Scientist: The target is a bacterial glutathione S-transferase domain-containing protein.

Target sequence: MSTPTTIYHVCRRTEWQYAQTTGVYRGSSQDEADGFIHFSGPAQVEASVAKHRAGQDGLLIIAADPQLLGDALKWEASRGGQLFPHLYAPLPLAAVKWVADLPLDPGGTHVFPAIED

Starting binder sequence: ESLAALQKRVFDRLLDIEDKFPGEDIEKLFQRLYSYILEMKAAGDNKKKIKELYKKVEEFEKEVLEYERELNQ

Folding the sequences together gives this model.
Amino acid sequence: MSTPTTIYHVCRRTEWQYAQTTGVYRGSSQDEADGFIHFSGPAQVEASVAKHRAGQDGLLIIAADPQLLGDALKWEASRGGQLFPHLYAPLPLAAVKWVADLPLDPGGTHVFPAIED
Amino acid sequence: ESLAALQKRVFDRLLDIEDKFPGEDIEKLFQRLYSYILEMKAAGDNKKKIKELYKKVEEFEKEVLEYERELNQ
């Protein structure tokens, strides 16, 4: 399987708006505590949101081009051995492909936009 | 402490309030902070404006902390 053309990050709308105002996105509050920005590949993002963000409103999903992130992007194993993209730098806004709302449906499940490979 | 660092501390406090009190509508508090960040950027290297803004943000932080104390009651 080749490297995906798009990777995904989920954060709170307020965190993203702060970054747009300052001009720098350094990750969610959890990312700052961990020391890197957590991303997911296309096949990982829905499960990750279901596991770590269940029931949370006010979320955005951010699509980024991993080719624009350089050596700071590392694919590292988590529990279970699956590799996840971790960014050890602020997210350059030029690397962002698109941003979309990640709303809850009436049943409390997040509704995803079309996820690109 | 720089004005940027003070503003970051206030932002982190607002995030904590939002997490602890998810039914609370604090959007106006976020918007006030964002307006101070834009004022800082517009002030640039103007030390007098930055000093005045720092005092405004310190007073805003006091308001945020007072608001949080009332929510904890």

Colleague: The structures and the effects of each substitution are computed predictions, judged at the binding interface, and none is measured.

Scientist: With the starting binder as the reference, what does E18H/D19E/F30Y do?

Colleague: It gives a predicted loss. On the binder's first helix, Glu18 and Asp19 both form salt bridges with target Arg12, and Glu18 also hydrogen-bonds to target Thr14. His18 and Glu19 only graze the target, even though Glu19 keeps the negative charge. On the second helix, Tyr30 rests against target Thr14 as Phe30 does, so the missing polar bonds are the likelier cause.

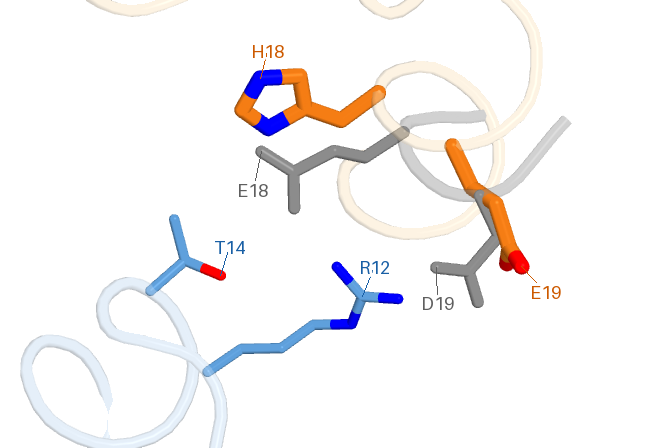
E18H/D19E near target Arg12 and Thr14, with old side chains in gray, new ones in orange and target residues in blue. The close-ups each come from a single predicted structure, whose polar contacts are dashed; the discussion ignores those that don't recur across predictions.

Scientist: What about E18H/E27Q/F30N?

Colleague: That is predicted to be very damaging, and the mutant cannot be placed reliably on the target. It gives up binder Glu18's bonds and replaces the Phe30 ring, which covers target Thr14, with a small polar amide. Binder Glu27 only brushes target Gln17, so its substitution may matter less.

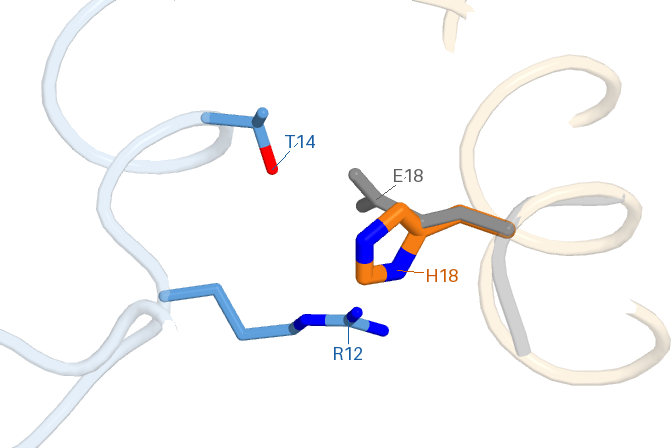
E18H overlaid on the reference pose, with target Arg12 and Thr14.

Scientist: How does K8Y/Y34N/K41L fare?

Colleague: It brings a large predicted loss, with no dependable binding arrangement. In the reference, binder Lys8 lies against target Tyr18 and pairs with target Glu32. Binder Tyr34 packs against target Gln17 and Tyr18, and it and binder Lys41 hydrogen-bond to the target backbone at Thr14 and Thr21, respectively. Charge pairing, ring packing and hydrogen bonding are all disturbed, so I cannot single one out.

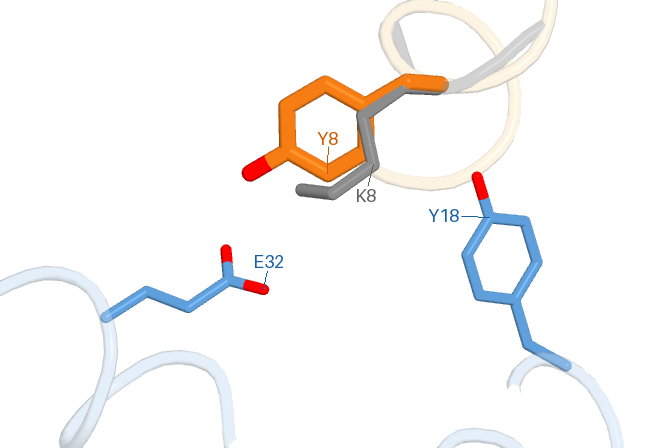
K8Y superimposed on the reference pose, with target Tyr18 and Glu32.

Scientist: And L65I alone?

Colleague: It is predicted to be tolerated, with essentially no change, and is not carried forward. Position 65 is on the binder's third helix, where neither of these similar hydrophobic side chains makes lasting contact with the target.

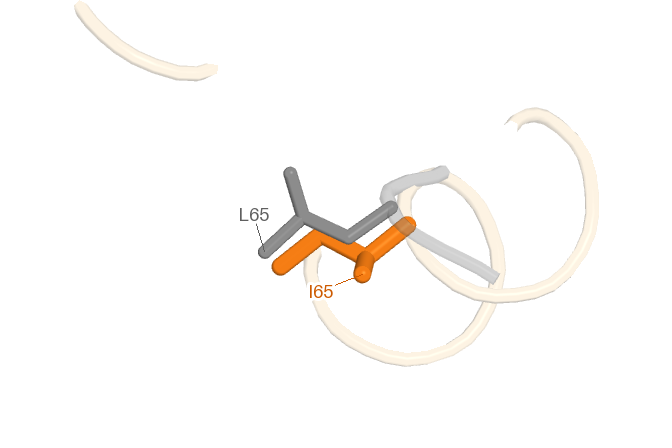
L65I, with no target residue close enough to be drawn.

Scientist: What happens with E18T/E27Q/K41H?

Colleague: The result is a predicted loss, and the mutant's placement is uncertain. Threonine is shorter than binder Glu18 and uncharged, so it cannot supply the salt bridge to target Arg12. Histidine may also lack the reach that lets binder Lys41 bond to the backbone of target Thr21. Both explanations are inferences, and E27Q could contribute too.

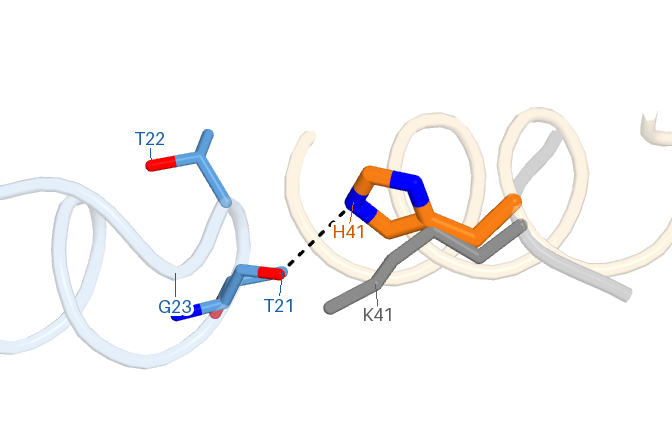
K41H beside target Thr21, Thr22 and Gly23.

Scientist: What does Q7I/E59A do?

Colleague: It gives a large predicted gain and becomes the reference. Gln7, on the binder's first helix, only skims target Tyr18, and Ile7 has no steady target contact. Nor does position 59 on the third helix, before or after. Elsewhere, binder Leu33 now packs against target Tyr18. A subtle shift of the helices is possible, but the substituted residues' own contacts do not explain the gain.

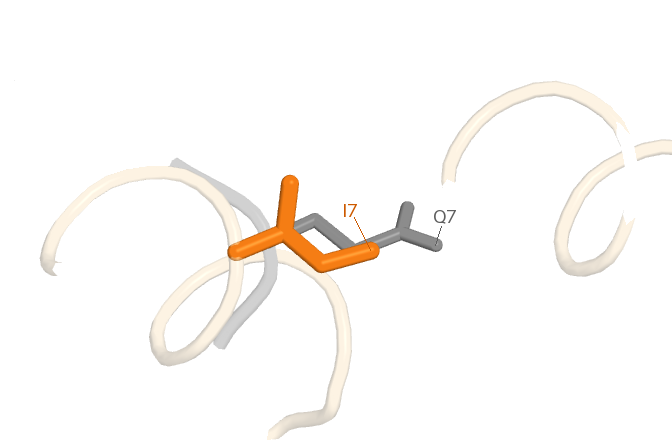
Q7I, with no target residue near enough to appear.

Scientist: On that background, how about L15E/K41L?

Colleague: A large loss is predicted, and no trustworthy pose emerges. Binder Leu15 nestles against target Arg12 and Glu15, with a backbone hydrogen bond to that arginine. A glutamate there would bring negative charge near target Glu15, which may repel it. Meanwhile, a leucine side chain cannot make binder Lys41's hydrogen bond to target Thr21.

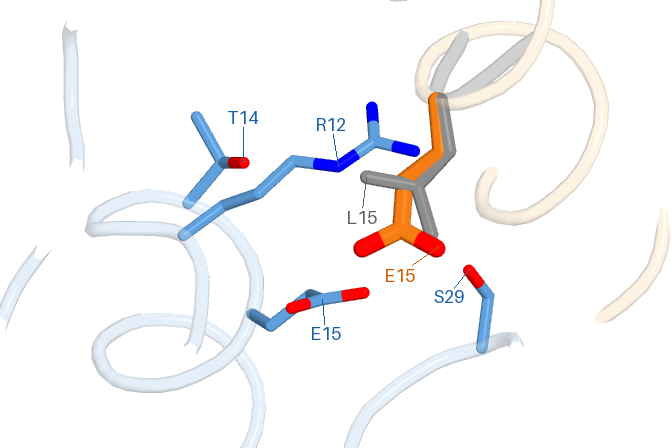
L15E laid onto the reference pose, with target Arg12, Thr14, Glu15 and Ser29.

Scientist: And L33I/Y34T?

Colleague: This pair is predicted to be severely damaging, leaving the binding mode unresolved. Binder Leu33 and Tyr34 both lean on target Tyr18, and Tyr34 also reaches target Gln17 and Thr14. Threonine is probably too small to fill the ring's space. Both new residues also branch close to the backbone, which tends to suit a helix less well.

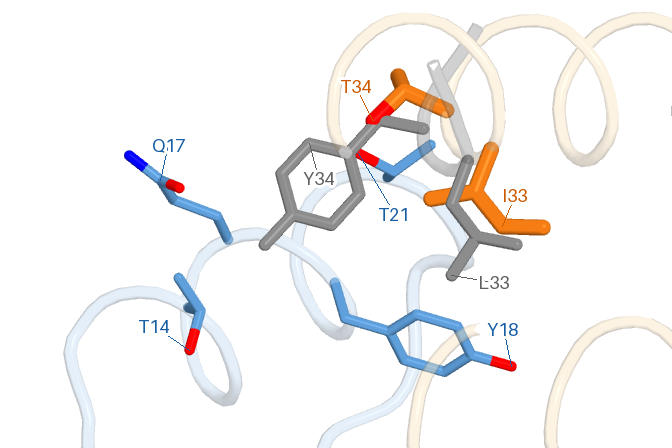
L33I/Y34T with target Thr14, Gln17, Tyr18 and Thr21.

Scientist: What comes of E18Q/Y34F/S35A?

Colleague: A predicted loss. Neutral Gln18 on the binder barely reaches target Arg12 and Thr14, losing the glutamate's bonds. Binder Phe34 keeps the ring packing but lacks the hydroxyl that bonds to the target backbone, while position 35 has no regular contact either way. The binder also loses Leu15's backbone bond to target Arg12, a Glu27 salt bridge to target Arg13, and Leu33's packing, suggesting a wider disturbance.

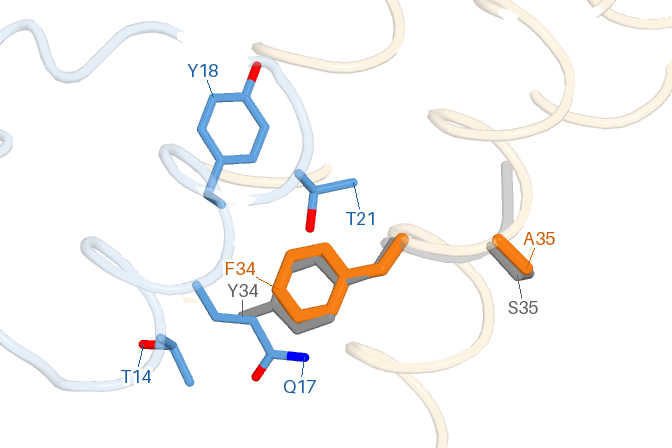
Y34F/S35A with target Thr14, Gln17, Tyr18 and Thr21.

Scientist: How does I26V compare?

Colleague: It is predicted to be advantageous, so the reference now carries Q7I/I26V/E59A. Valine is one carbon smaller than isoleucine, and neither steadily touches the target from this site on the binder's second helix. The contacts leave the gain unexplained. Binder Leu33's packing against target Tyr18 actually disappears, which suggests that it is dispensable.

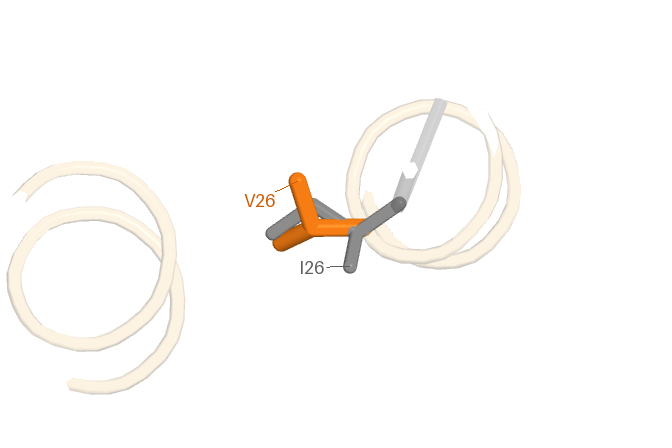
I26V, with no target residue within drawing distance.

Scientist: What about E18K/I37Q?

Colleague: The predicted loss is large, with no convincing pose. Lysine at binder position 18 would face target Arg12 with a like charge. On the second helix, binder Ile37 fits against target Tyr18, Thr21 and Thr22, whose ring and methyl groups probably suit a hydrophobic side chain better than glutamine. Either substitution could be responsible.

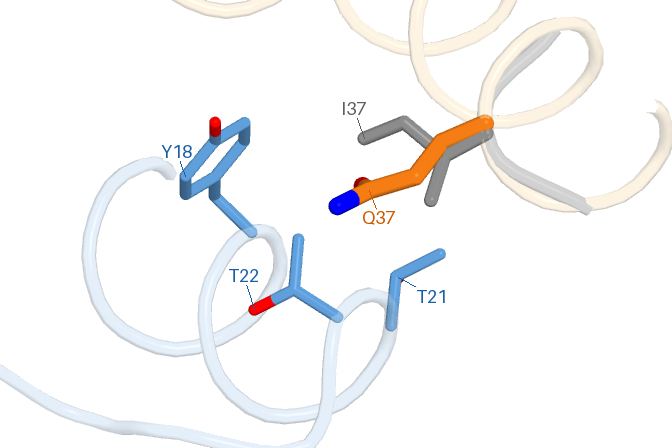
I37Q overlaid on the reference pose, with target Tyr18, Thr21 and Thr22.

Scientist: What is the effect of I7Q/D19P/Y34F?

Colleague: It is a predicted gain, and this mutant becomes the reference. The restored binder Gln7 makes no stable target contact. Binder Pro19 gives up the aspartate's salt bridge and only grazes target Arg12. Binder Phe34 loses the hydrogen bond to target Thr14 but still packs against target Gln17 and Tyr18.

Those lost bonds do not explain a gain, though they suggest that neither is required. Since Y34F appears here too, the loss with E18Q/Y34F/S35A now points more toward E18Q, without proving it.

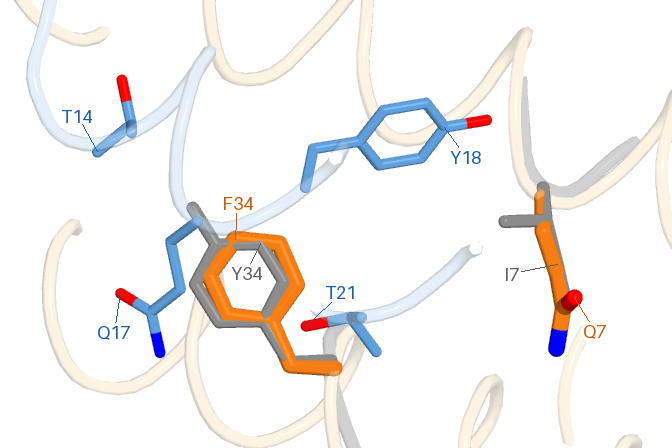
I7Q/Y34F with target Thr14, Gln17, Tyr18 and Thr21.

Scientist: And F11H/F34N/I37E?

Colleague: Together they are predicted to be highly damaging, and the complex cannot be modelled with confidence. Binder Phe11 lies across target Thr14, Glu15 and Tyr18, joining binder Phe34 and Ile37 around that tyrosine. Making all three polar or charged probably dismantles this hydrophobic cluster, since such groups are costly to bury without partners.

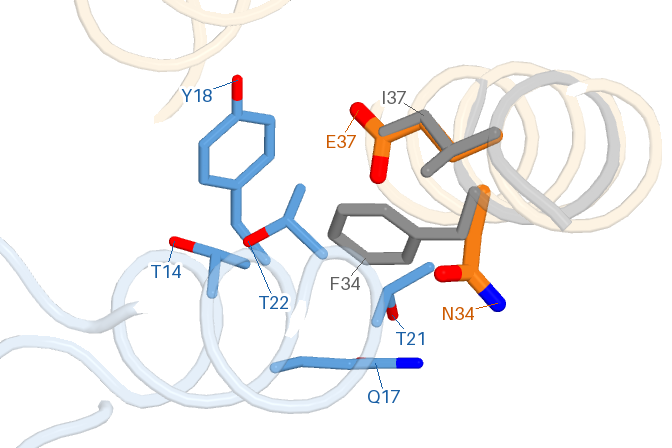
F34N/I37E placed on the reference pose, with target Thr14, Gln17, Tyr18, Thr21 and Thr22.

Scientist: What does E18Y do by itself?

Colleague: It produces a large predicted loss, with no reliable pose. Here the effect belongs to binder position 18 alone. Glutamate's carboxylate can both pair with target Arg12 and accept a hydrogen bond from target Thr14, whereas tyrosine is neutral and much bulkier. A need for that carboxylate would fit the mutants carrying histidine, threonine, glutamine or lysine here as well.

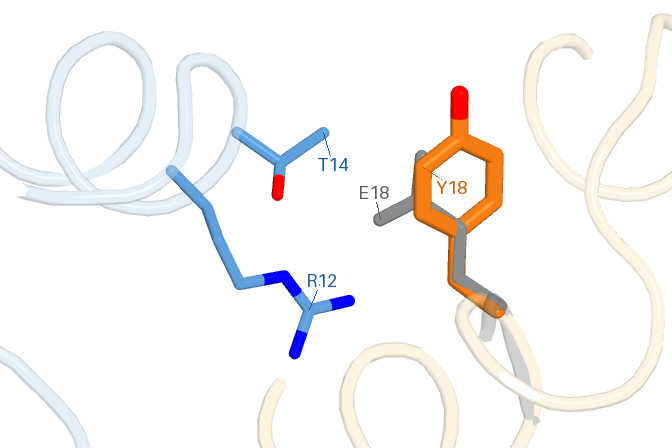
E18Y superimposed on the reference pose, with target Arg12 and Thr14.

Scientist: How about F11S/F34L?

Colleague: That mutant is predicted to be very damaging, and its position on the target is unclear. Both binder rings that meet target Tyr18 are gone. Serine offers little packing surface, and leucine, though hydrophobic, lacks a broad flat face. Because they change together, I cannot say whether leucine alone would serve.

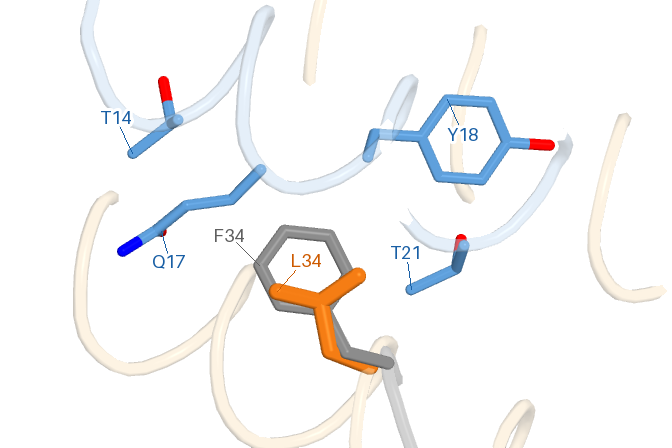
F34L with target Thr14, Gln17, Tyr18 and Thr21.

Scientist: What happens with K8E?

Colleague: There is a predicted loss. Binder Lys8 lays its long chain against target Tyr18 and forms a salt bridge with target Glu32. Glu8 loses the bridge and hardly meets the ring. Reversing the charge probably suits this spot poorly, especially as binder Asp12 already sits near that same target glutamate.

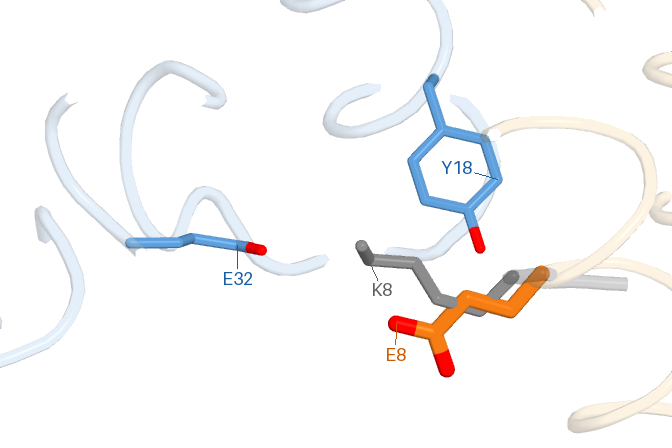
K8E beside target Tyr18 and Glu32.

Scientist: And E18K/K41N?

Colleague: It leads to a large predicted loss, without a credible bound arrangement. Binder Lys18 would replace attraction to target Arg12 with repulsion, and asparagine may be too short to keep binder Lys41's bond to the backbone of target Thr21. Losing Glu18 could be enough, so the cost of K41N remains unknown.

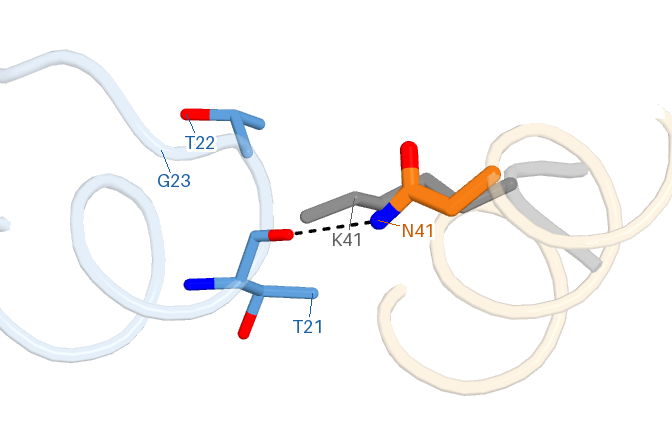
K41N beside target Thr21, Thr22 and Gly23.

Scientist: Which design comes out best overall?

Colleague: The one carrying D19P/I26V/Y34F/E59A, with position 7 back to glutamine. It shows a large predicted gain over the start, and its interface is modelled with confidence.

Final binder sequence: ESLAALQKRVFDRLLDIEPKFPGEDVEKLFQRLFSYILEMKAAGDNKKKIKELYKKVEAFEKEVLEYERELNQ

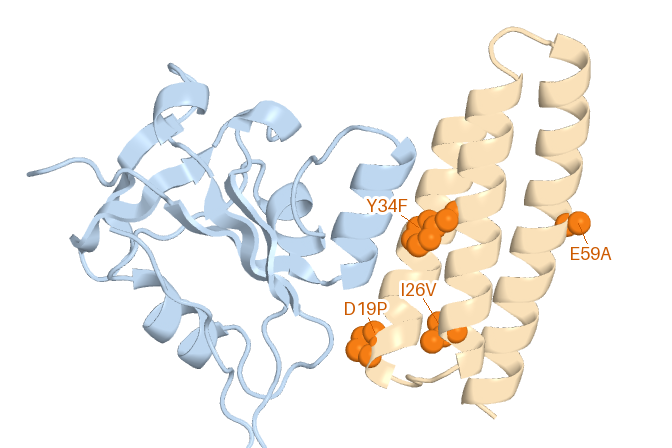
The whole final complex, with the target in pale blue, the binder in pale orange and side chains that differ from the start as orange spheres.

Scientist: So what does this target want from a binder?

Colleague: The predictions favor two helices presenting a hydrophobic patch with well-placed charges beside it. Around target Tyr18, that means aromatic rings at binder positions 11 and 34, where the tyrosine hydroxyl appears optional, and a nonpolar side chain like Ile37. Binder Leu15, Phe30 and Leu38 extend the packing over target Arg12 and Glu15, Thr14, and Thr21, respectively. Support for this patch comes from modelled contacts and combined substitutions.

The clearest individual preferences are for binder Glu18, facing target Arg12 and Thr14, and for lysine over glutamate at binder position 8, facing target Glu32. Binder Lys41 and Gln31 add hydrogen bonds to the target's Thr21 backbone and Gln17, though neither is tested alone.

The predictions argue against replacing binder Glu18, reversing the charge at position 8, or making the central patch smaller or more polar. They favor preserving that face while exploring positions with little direct contact, where even a change as small as I26V can bring a predicted gain.